Client: The target is the cold shock-like protein CspA from Nitrosomonadales: MTTGTVKWFNDSKGFGFITPDNGSEDLFAHFSAINMNGFKTLTEGQKVTFEVIQGPKGKQASNIRSA

The starting binder is an antibody Fv: VH: QVQLVQSGAEVKKPGSSVKVSCKASGGTLDFTVVGWVRQAPGQGLEWVGSVYPNFGTTNYARKFQGRVTITADKSSNIAYMELTSLRFEDTAVYYCARGDIELIIRRRRKDLDVLVVWGQGTTVTVSS VL: QSALTQPPSASGSPGQSVTISCTGTYNDFGDDGSVSWYQQHAGKVPKLMIFEVNKRLSGVPDRFSGSKSGNTASLTVSGLQAEDEADYYCSSFNEKLKKFVFGGGTKLTVL

Modelled complex:
């Protein structure tokens, strides 16, 4: 489990980026990786927890939840 | 390596409708914008409207609002533009064009929307 | 509805530089400058050359450069070559409205 802050998320495109708190590179975040009820979206500056996985576009966030 | 292949030329009468398809091969329509741009004979480029295939969000030029419907089926990688109540001045080549997901990721810009990959165009002729 | 204003034509001799202007409103260009430039050879589809005011798409020669000052964007083609003869369109993307707009186009002739 890793913590970080949403850098941005584009609702129309269904993806964005998360800046991990540990200082590592920004992670791609797809809307399907958001583990929340309702419309799956993130807001700039939102605090999140997530797991880092290897995806088709390199490392990305998975199981993304509000912190 | 993504290619956009559009449906063939159409000849239509005034008052009718046309639906042009745009199929992506070698890649996806997802994650970025698909735009429709037309060019009347001897004229410049004119944006008609766009769709974001992921959720079907659309934006239309005011001139076409009420006459155009743009859709995308991301499972088949096909976008469509339907224009109704056709007029003689709708005679044009209609292009579909798509953004570039790798460019958006590299630039890390939330709202970077540019038309990078273009279809071959579909000629629509409106004549009586 | 706004349209971007370009000169209808421009010309230069091989090896010279030509600058094509593109004038819009504040609503067209904003602070982020979502200006792009497209090239279209006769009978061909448009091709993106420049985005984000001054960024060249991969494979676009260094002799194509873009800039913006206030509500005027410029495309400069240096070291002009015969294959640069084409129509050039500026475009803006309004990030709030999610709308594109194109300039009227400039026919560049290489003399």
């Amino acid at each position: 489990m890793t913590t970080g802050t949403v850098k941005w998320f584009n609702d129309s495109k269904g993806f964005g980026f998360i800046t991990p708190d540990n200082g590592s590179e920004d992670l791609f975040a797809h809307f399907s990786a958001i583990n929340m009820n309702g419309f799956k979206t993130l807001t700039e500056g939102q605090k999140v927890t997530f797991e880092v996985i290897q995806g088709p576009k390199g490392k990305q966030a998975s199981n993304i939840r509000s912190a | 390596q993504v290619q956009l292949v559009q449906s063939g030329a159409e000849v239509k009468k005034p008052g009718s409708s046309v639906k042009v398809s745009c199929k992506a091969s070698g890649g996806t329509l997802d994650f970025t914008v698909v735009g429709w741009v037309r060019q009347a004979p001897g004229q410049g480029l004119e944006w008609v409207g766009s769709v974001y295939p992921n959720f079907g969000t659309t934006n239309y030029a005011r001139k076409f609002q009420g006459r155009v419907t743009i859709t995308a089926d991301k499972s088949s990688n096909i976008a469509y533009m339907e224009l109704t109540s056709l007029r003689f001045e709708d005679t044009a080549v209609y292009y579909c064009a798509r953004g570039d997901i790798e460019l958006i990721i590299r630039r890390r810009r939330k709202d970077l929307d540019v038309l990078v990959v273009w279809g071959q165009g579909t000629t629509v002729t409106v004549s009586s | 509805q706004s349209a971007l204003t370009q000169p209808p034509s421009a010309s230069g001799s091989p090896g010279q530089s030509v600058t094509i202007s593109c004038t819009g409103t504040y609503n067209d260009f904003g602070d982020d400058g979502s200006v792009s430039w497209y090239q279209q050879h006769a009978g061909k589809v448009p091709k993106l050359m420049i985005f984000e005011v001054n960024k060249r798409l991969s494979g676009v020669p260094d002799r194509f450069s873009g800039s913006k000052s206030g509500n005027t964007a410029s495309l400069t083609v240096s070291g002009l070559q015969a294959e640069d003869e084409a129509d050039y369109y500026c475009s803006s993307f309004n990030e709030k409205l999610k709308k594109f707009v194109f300039g009227g186009g400039t026919k560049l002739t290489v003399l």

Where does it sit?

Consultant: It covers an aromatic surface, including target Trp8, Phe15, Phe17, Phe28, His30 and Phe31, and the neighbouring loop that carries Lys13. The contacts come from the heavy chain rather than the light, and numbering is sequential along each chain. All structures and outcomes here are computed predictions, not measurements.

Client: Consider heavy p.Gly99Asp, in CDR-H3, where glycine makes no lasting contact. Does it raise, lower, or preserve binding?

Consultant: It preserves predicted binding, so the starting design remains the incumbent, our best so far. Asp99 forms a salt bridge with target Lys13, and heavy Val33 also meets that lysine. The cost of stripping water from the new charge may cancel the gain.

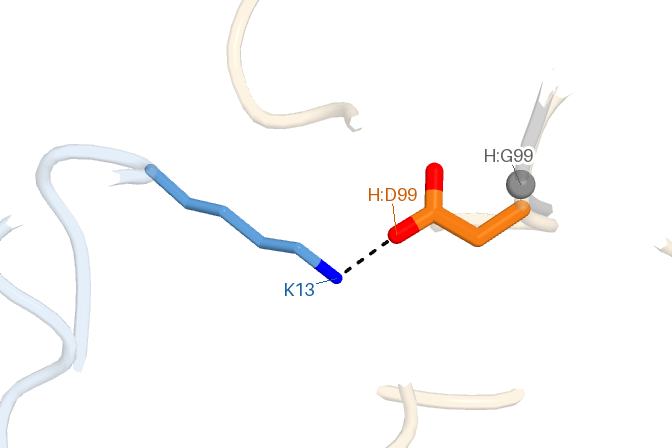
Heavy p.Gly99Asp beside target Lys13, with the old residue gray, the new one orange and the target's residues blue. The close-ups each come from a single predicted structure, whose polar contacts are dashed; the text goes by what most predictions agree on, which may be fewer bonds.

Client: Heavy Ile104, in CDR-H3, rests on target Phe15. Does p.Ile104Glu represent an improvement?

Consultant: Yes, a predicted improvement, and it becomes the incumbent. Glu104 trades that packing for a salt bridge with target Lys13, while heavy Phe31 also loses touch with Phe15. A long polar side chain that reaches the lysine seems to suit this position.

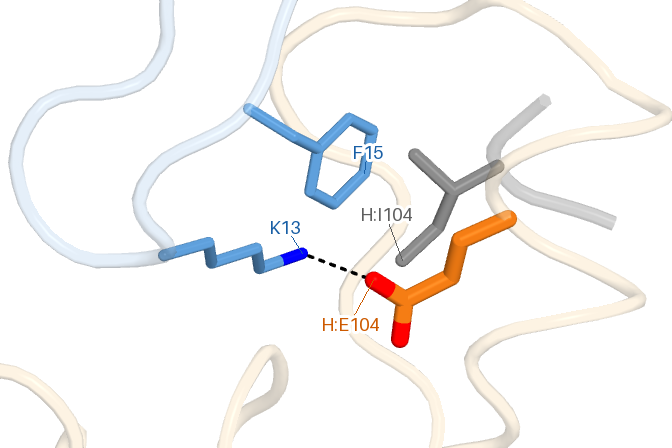
Heavy p.Ile104Glu with target Lys13 and Phe15.

Client: Heavy Phe31, in CDR-H1, lies against target His30. What verdict would you give p.Phe31Asn?

Consultant: Favourable; modelled binding goes up, and Asn31 joins Glu104 in the incumbent. It hydrogen-bonds to target His30, and heavy Asn54 gains a hydrogen bond to the backbone of target Lys13. The histidine probably prefers a polar partner to plain packing.

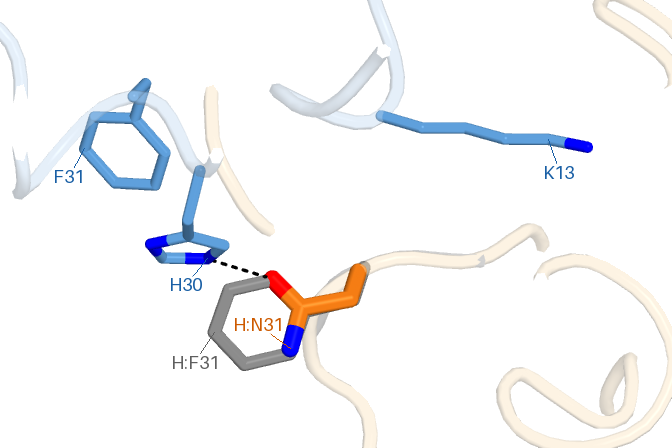
Heavy p.Phe31Asn with target Lys13, His30 and Phe31.

Client: Heavy Arg108, in CDR-H3, has a backbone hydrogen bond to target Trp8 and leans on Phe17. Judge p.Arg108Gln: does binding drop?

Consultant: No, it is predicted to hold steady, and the incumbent stays. Glutamine keeps both contacts, which suggests that the positive charge is dispensable.

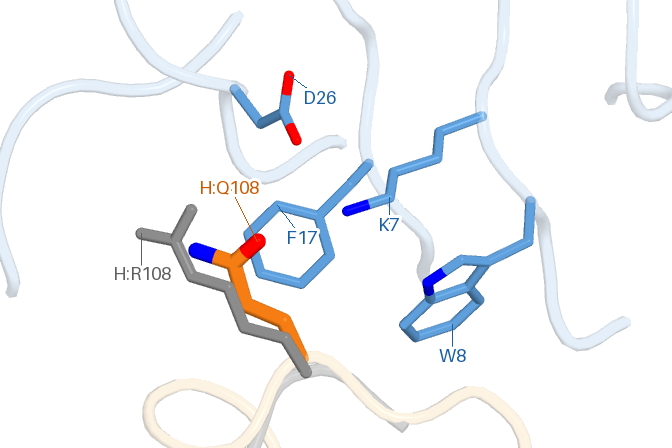
Heavy p.Arg108Gln with target Lys7, Trp8, Phe17 and Asp26.

Client: Heavy Ile101, also in CDR-H3, sits against target Phe15. Can p.Ile101Met be regarded as beneficial?

Consultant: No, it is inconsequential in the prediction and is not adopted here. Methionine reaches target Phe28 as well as Phe15, but ordering a more flexible side chain may offset the extra packing.

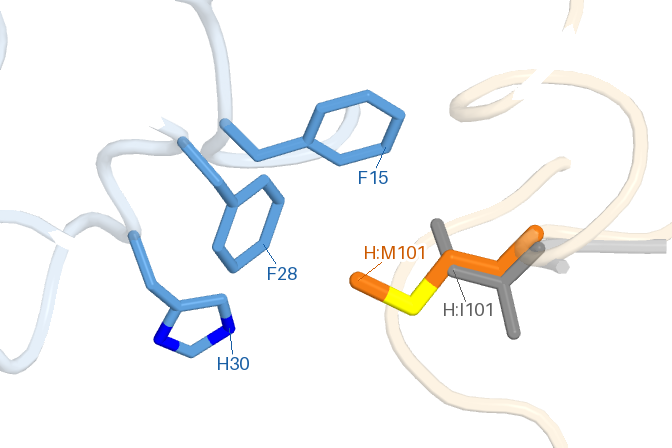
Heavy p.Ile101Met with target Phe15, Phe28 and His30.

Client: Consider heavy p.Tyr52Leu + p.Arg109Tyr + p.Asp111Ser + p.Leu112Arg. Tyr52, in CDR-H2, covers target Ser12 and Lys13. In CDR-H3, Arg109 grazes target Trp8, Asp111 hydrogen-bonds to target Asn10, and Leu112 has a backbone hydrogen bond to target Lys13. Does the set raise, lower, or preserve binding?

Consultant: It lowers predicted binding sharply, and the incumbent stands. The binder cannot be placed reliably, so there are no new contacts to interpret, and this design alone cannot single out a cause.

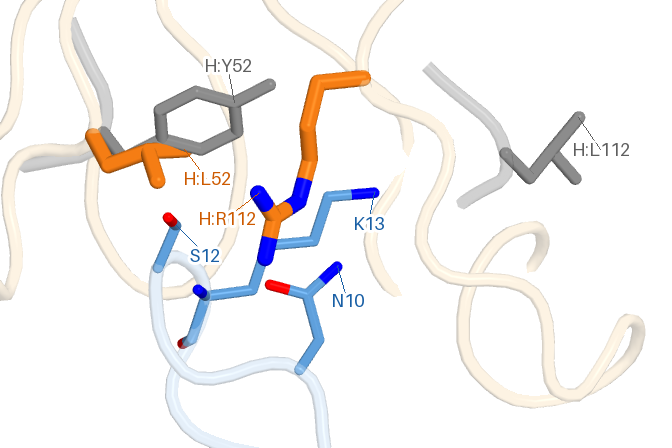
Heavy p.Tyr52Leu + p.Leu112Arg, laid onto the earlier design's pose, with target Asn10, Ser12 and Lys13.

Client: Heavy Arg109 only brushes target Trp8. Does p.Arg109Lys represent an improvement?

Consultant: No; computed binding is neither better nor worse, leaving the incumbent unchanged. Lysine keeps the charge and the same faint contact, which probably explains the tie.

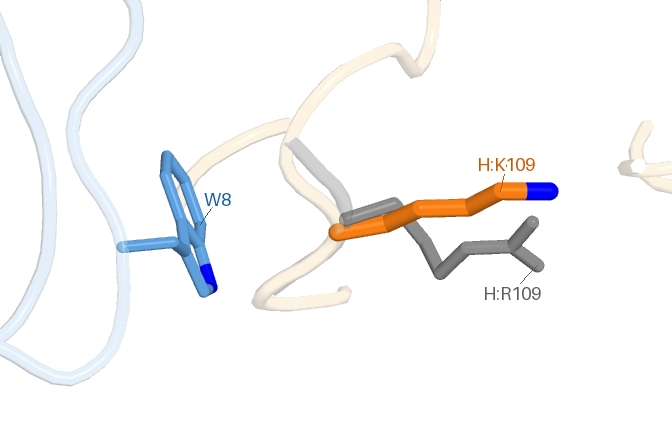
Heavy p.Arg109Lys beside target Trp8.

Client: What verdict would you give heavy p.Thr32Gly + p.Ile105Ala + p.Lys110Ser + p.Asp111Tyr? Thr32, in CDR-H1, skims target Lys13. In CDR-H3, Ile105 meets target Phe28, and Lys110 lies along target Trp8 and Asn10. Both the Lys110 backbone and Asp111 hydrogen-bond to that asparagine.

Consultant: Unfavourable; expected binding goes far down, and none is kept. No dependable pose emerges. Trimming three side chains while replacing a hydrogen-bonding aspartate may remove too much support, though their effects cannot be separated.

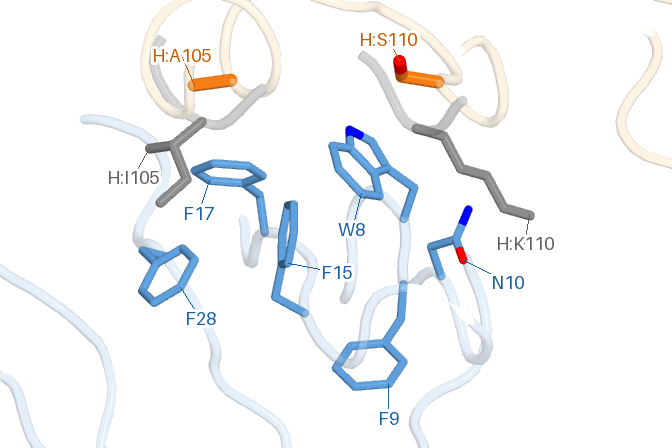
Heavy p.Ile105Ala + p.Lys110Ser with target Trp8, Phe9, Asn10, Phe15, Phe17 and Phe28.

Client: Judge heavy p.Thr32Trp + p.Arg108Met + p.Lys110Ile + p.Leu112Phe. Thr32 and Leu112 adjoin target Lys13, Arg108 contacts target Trp8 and Phe17, and Lys110 contacts target Trp8 and Asn10. Does binding drop?

Consultant: Yes, predicted binding drops steeply, so the incumbent remains. Trp32 reaches target Phe15 and Phe112 keeps the backbone bond, but Met108 and Ile110 make only glancing contacts. Heavy Ile101 leaves target Phe15, and heavy Glu104 loses its salt bridge. New packing, of heavy Thr57 on target Ser12 and heavy Asp111 on target Trp8 and Asn10, apparently cannot compensate. Even on an aromatic surface, adding hydrophobic residues need not help.

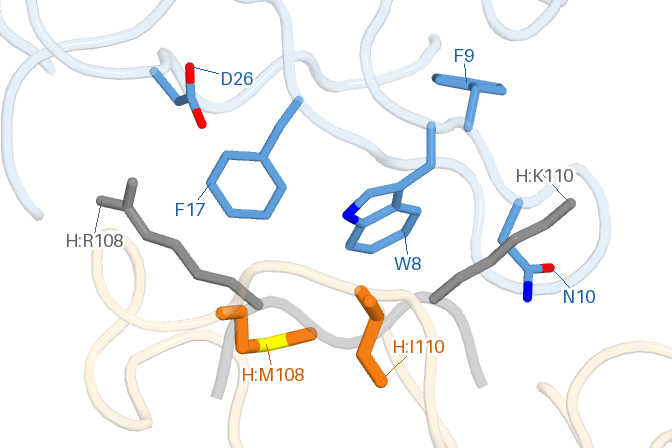
Heavy p.Arg108Met + p.Lys110Ile with target Trp8, Phe9, Asn10, Phe17 and Asp26.

Client: Heavy Phe55, in CDR-H2, nestles among target Asp11, Ser12, Gly14, Phe31 and Phe39. Heavy Glu104 and Leu112 bond to target Lys13, and heavy Asp111 to target Asn10. Can p.Phe55His + p.Glu104Gly + p.Asp111Tyr + p.Leu112Tyr be regarded as beneficial?

Consultant: No, it is predicted to be highly detrimental and is set aside. The pose is too uncertain to read. Disturbing packing and polar contacts together is a plausible cause, with no single substitution to blame.

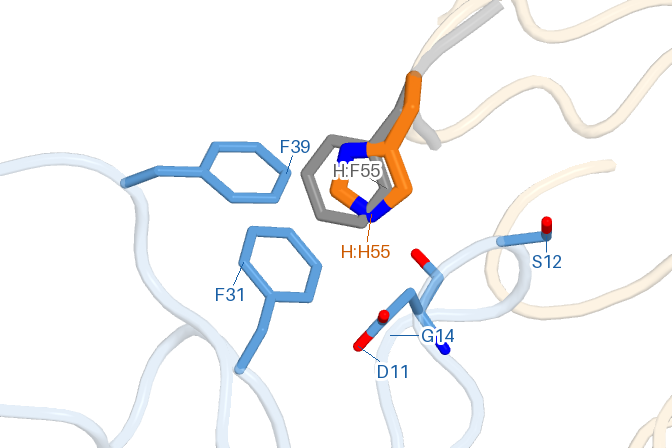
Heavy p.Phe55His, laid onto the earlier design's pose, with target Asp11, Ser12, Gly14, Phe31 and Phe39.

Client: Consider heavy p.Asp111Ile alone, replacing a hydrogen-bond partner of target Asn10. Does it raise, lower, or preserve binding?

Consultant: It lowers modelled binding greatly, and Asp111 stays. No trustworthy placement remains. Isoleucine's side chain cannot hydrogen-bond, so the aspartate may be an anchor or may help shape the loop. Its loss could also have contributed in the combinations that replaced it.

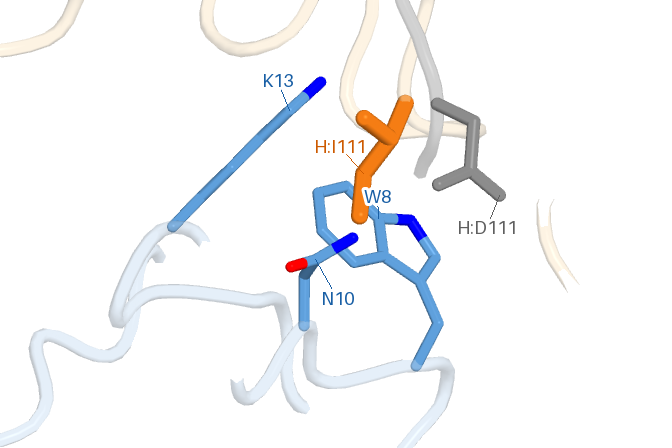
Heavy p.Asp111Ile with target Trp8, Asn10 and Lys13.

Client: Does heavy p.Arg109Tyr alone, where arginine grazes target Trp8, represent an improvement?

Consultant: No, a large predicted regression, and it is not kept. Tyrosine still only grazes Trp8, but neighbouring heavy Lys110 loses its packing on target Trp8 and Asn10, along with its backbone bond. New contacts appear, from heavy Thr57, Glu104 and Arg108 to target Ser12, Phe15 and Glu25 respectively, without rescuing the design. The bulky ring probably shifts the loop.

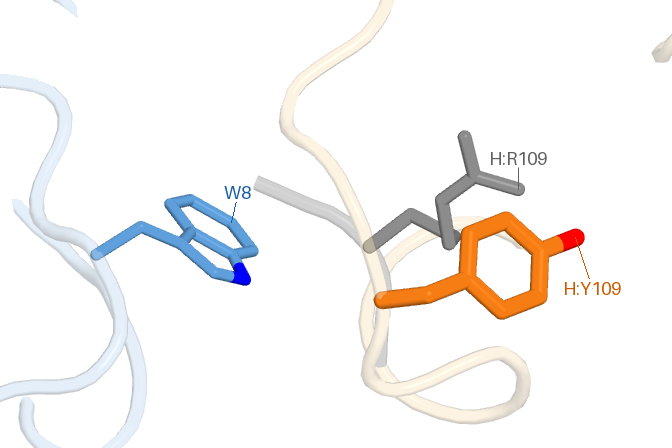
Heavy p.Arg109Tyr beside target Trp8, with the old binder laid onto the new pose.

Client: Heavy Leu112 bonds through its backbone to target Lys13. What verdict would you give p.Leu112Gln?

Consultant: Unfavourable; computed binding goes down, so leucine stays. The bond fades to a slight touch, heavy Arg108 loses its backbone bond to target Trp8, and heavy Lys110 stops packing against target Asn10. Leucine may hold the backbone in position, as the similarly hydrophobic Phe112 also kept its bond.

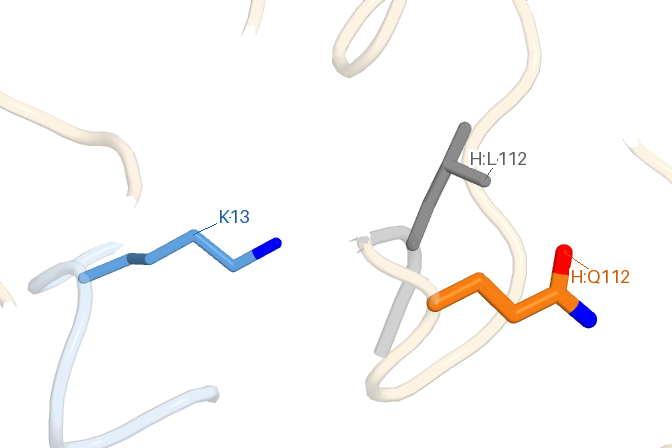
Heavy p.Leu112Gln beside target Lys13.

Client: Heavy Glu104 has a salt bridge with target Lys13. Judge p.Glu104Ser: does binding drop?

Consultant: Yes, it is predicted to drop a long way, and the incumbent holds. Serine touches target Phe15 but makes no bond to Lys13, most likely because it is too short.

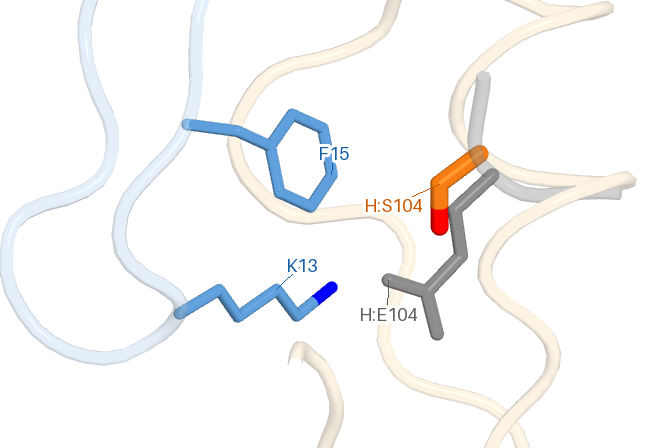
Heavy p.Glu104Ser with target Lys13 and Phe15.

Client: Can heavy p.Arg109Ile, at that marginal contact with target Trp8, be regarded as beneficial?

Consultant: No, it is inconsequential for expected binding, so the incumbent stays. Isoleucine touches Trp8 just as lightly. The position seems not to need a charge, which points to size or shape as tyrosine's problem.

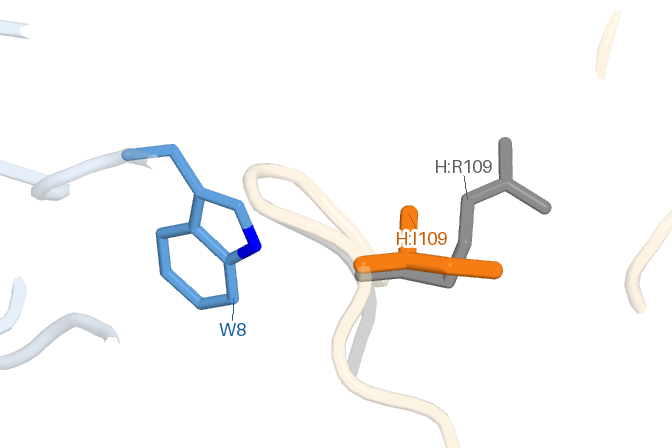
Heavy p.Arg109Ile beside target Trp8.

Client: Consider heavy p.Ile101Met + p.Glu104Gln + p.Arg108Gln + p.Arg109Lys. Ile101 rests on target Phe15, Glu104 pairs with target Lys13, Arg108 contacts target Trp8 and Phe17, and Arg109 brushes that tryptophan. Does the set raise, lower, or preserve binding?

Consultant: It raises predicted binding, and all four enter the incumbent. Gln104 hydrogen-bonds to target Lys13 while resting on Phe15. Gln108 hydrogen-bonds to target Lys7 and Trp8 and lies against Trp8 and Phe17. Met101 and Lys109 keep their predecessors' contacts. Heavy Asn31 gains packing on target Phe15 and heavy Ile105 on target Phe17, while heavy Lys110 trades packing on target Asn10 for Phe9.

Three of these substitutions are neutral alone, and Gln104 is never isolated. The gain may come from its double role or from the four fitting together.

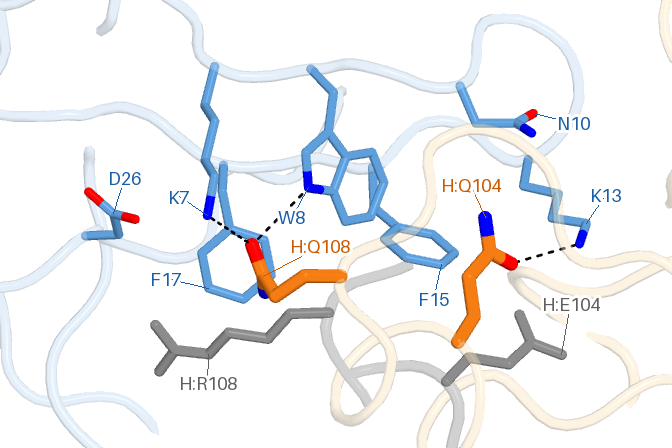
Heavy p.Glu104Gln + p.Arg108Gln with target Lys7, Trp8, Asn10, Lys13, Phe15, Phe17 and Asp26.

Client: Which design is best overall?

Consultant: That one, which is predicted to bind far better than the start and has a confidently modelled interface. It carries heavy p.Phe31Asn + p.Ile101Met + p.Ile104Gln + p.Arg108Gln + p.Arg109Lys, with the light chain unchanged: VH: QVQLVQSGAEVKKPGSSVKVSCKASGGTLDNTVVGWVRQAPGQGLEWVGSVYPNFGTTNYARKFQGRVTITADKSSNIAYMELTSLRFEDTAVYYCARGDMELQIRRQKKDLDVLVVWGQGTTVTVSS VL: QSALTQPPSASGSPGQSVTISCTGTYNDFGDDGSVSWYQQHAGKVPKLMIFEVNKRLSGVPDRFSGSKSGNTASLTVSGLQAEDEADYYCSSFNEKLKKFVFGGGTKLTVL

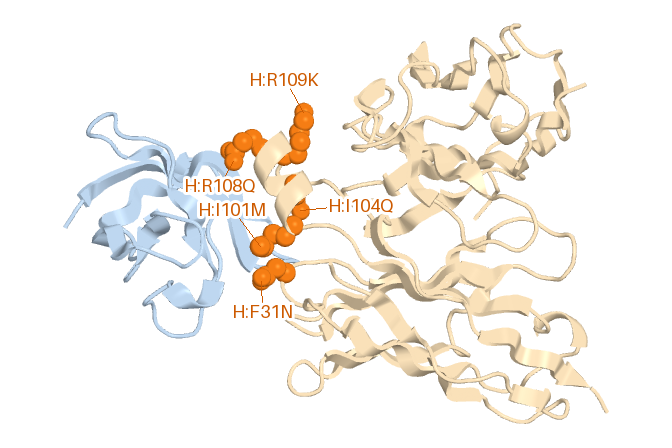
The whole final complex, with the target pale blue, the binder pale orange and the side chains that differ from the start as orange spheres.

Client: What does this target want from a binder?

Consultant: The predictions favour covering its aromatic surface while giving the polar residues around it partners. On the heavy chain, that means methionine or isoleucine at 101 over target Phe15, Ile105 over target Phe17 and Phe28, and the rings of Tyr52 and Phe55 along the Lys13 loop, though the last three are never varied alone.

Heavy 104 does best with a long polar side chain that reaches target Lys13, which also forms a salt bridge with heavy Asp113. Heavy 31 favours asparagine facing target His30, and glutamine suits heavy 108 beside target Lys7 and Trp8. The predictions also favour keeping heavy Lys110, Asp111 and Leu112, which hold target Trp8, Asn10 and Lys13.

They disfavour a short side chain at heavy 104, tyrosine at 109, glutamine at 112 and losing the aspartate at 111.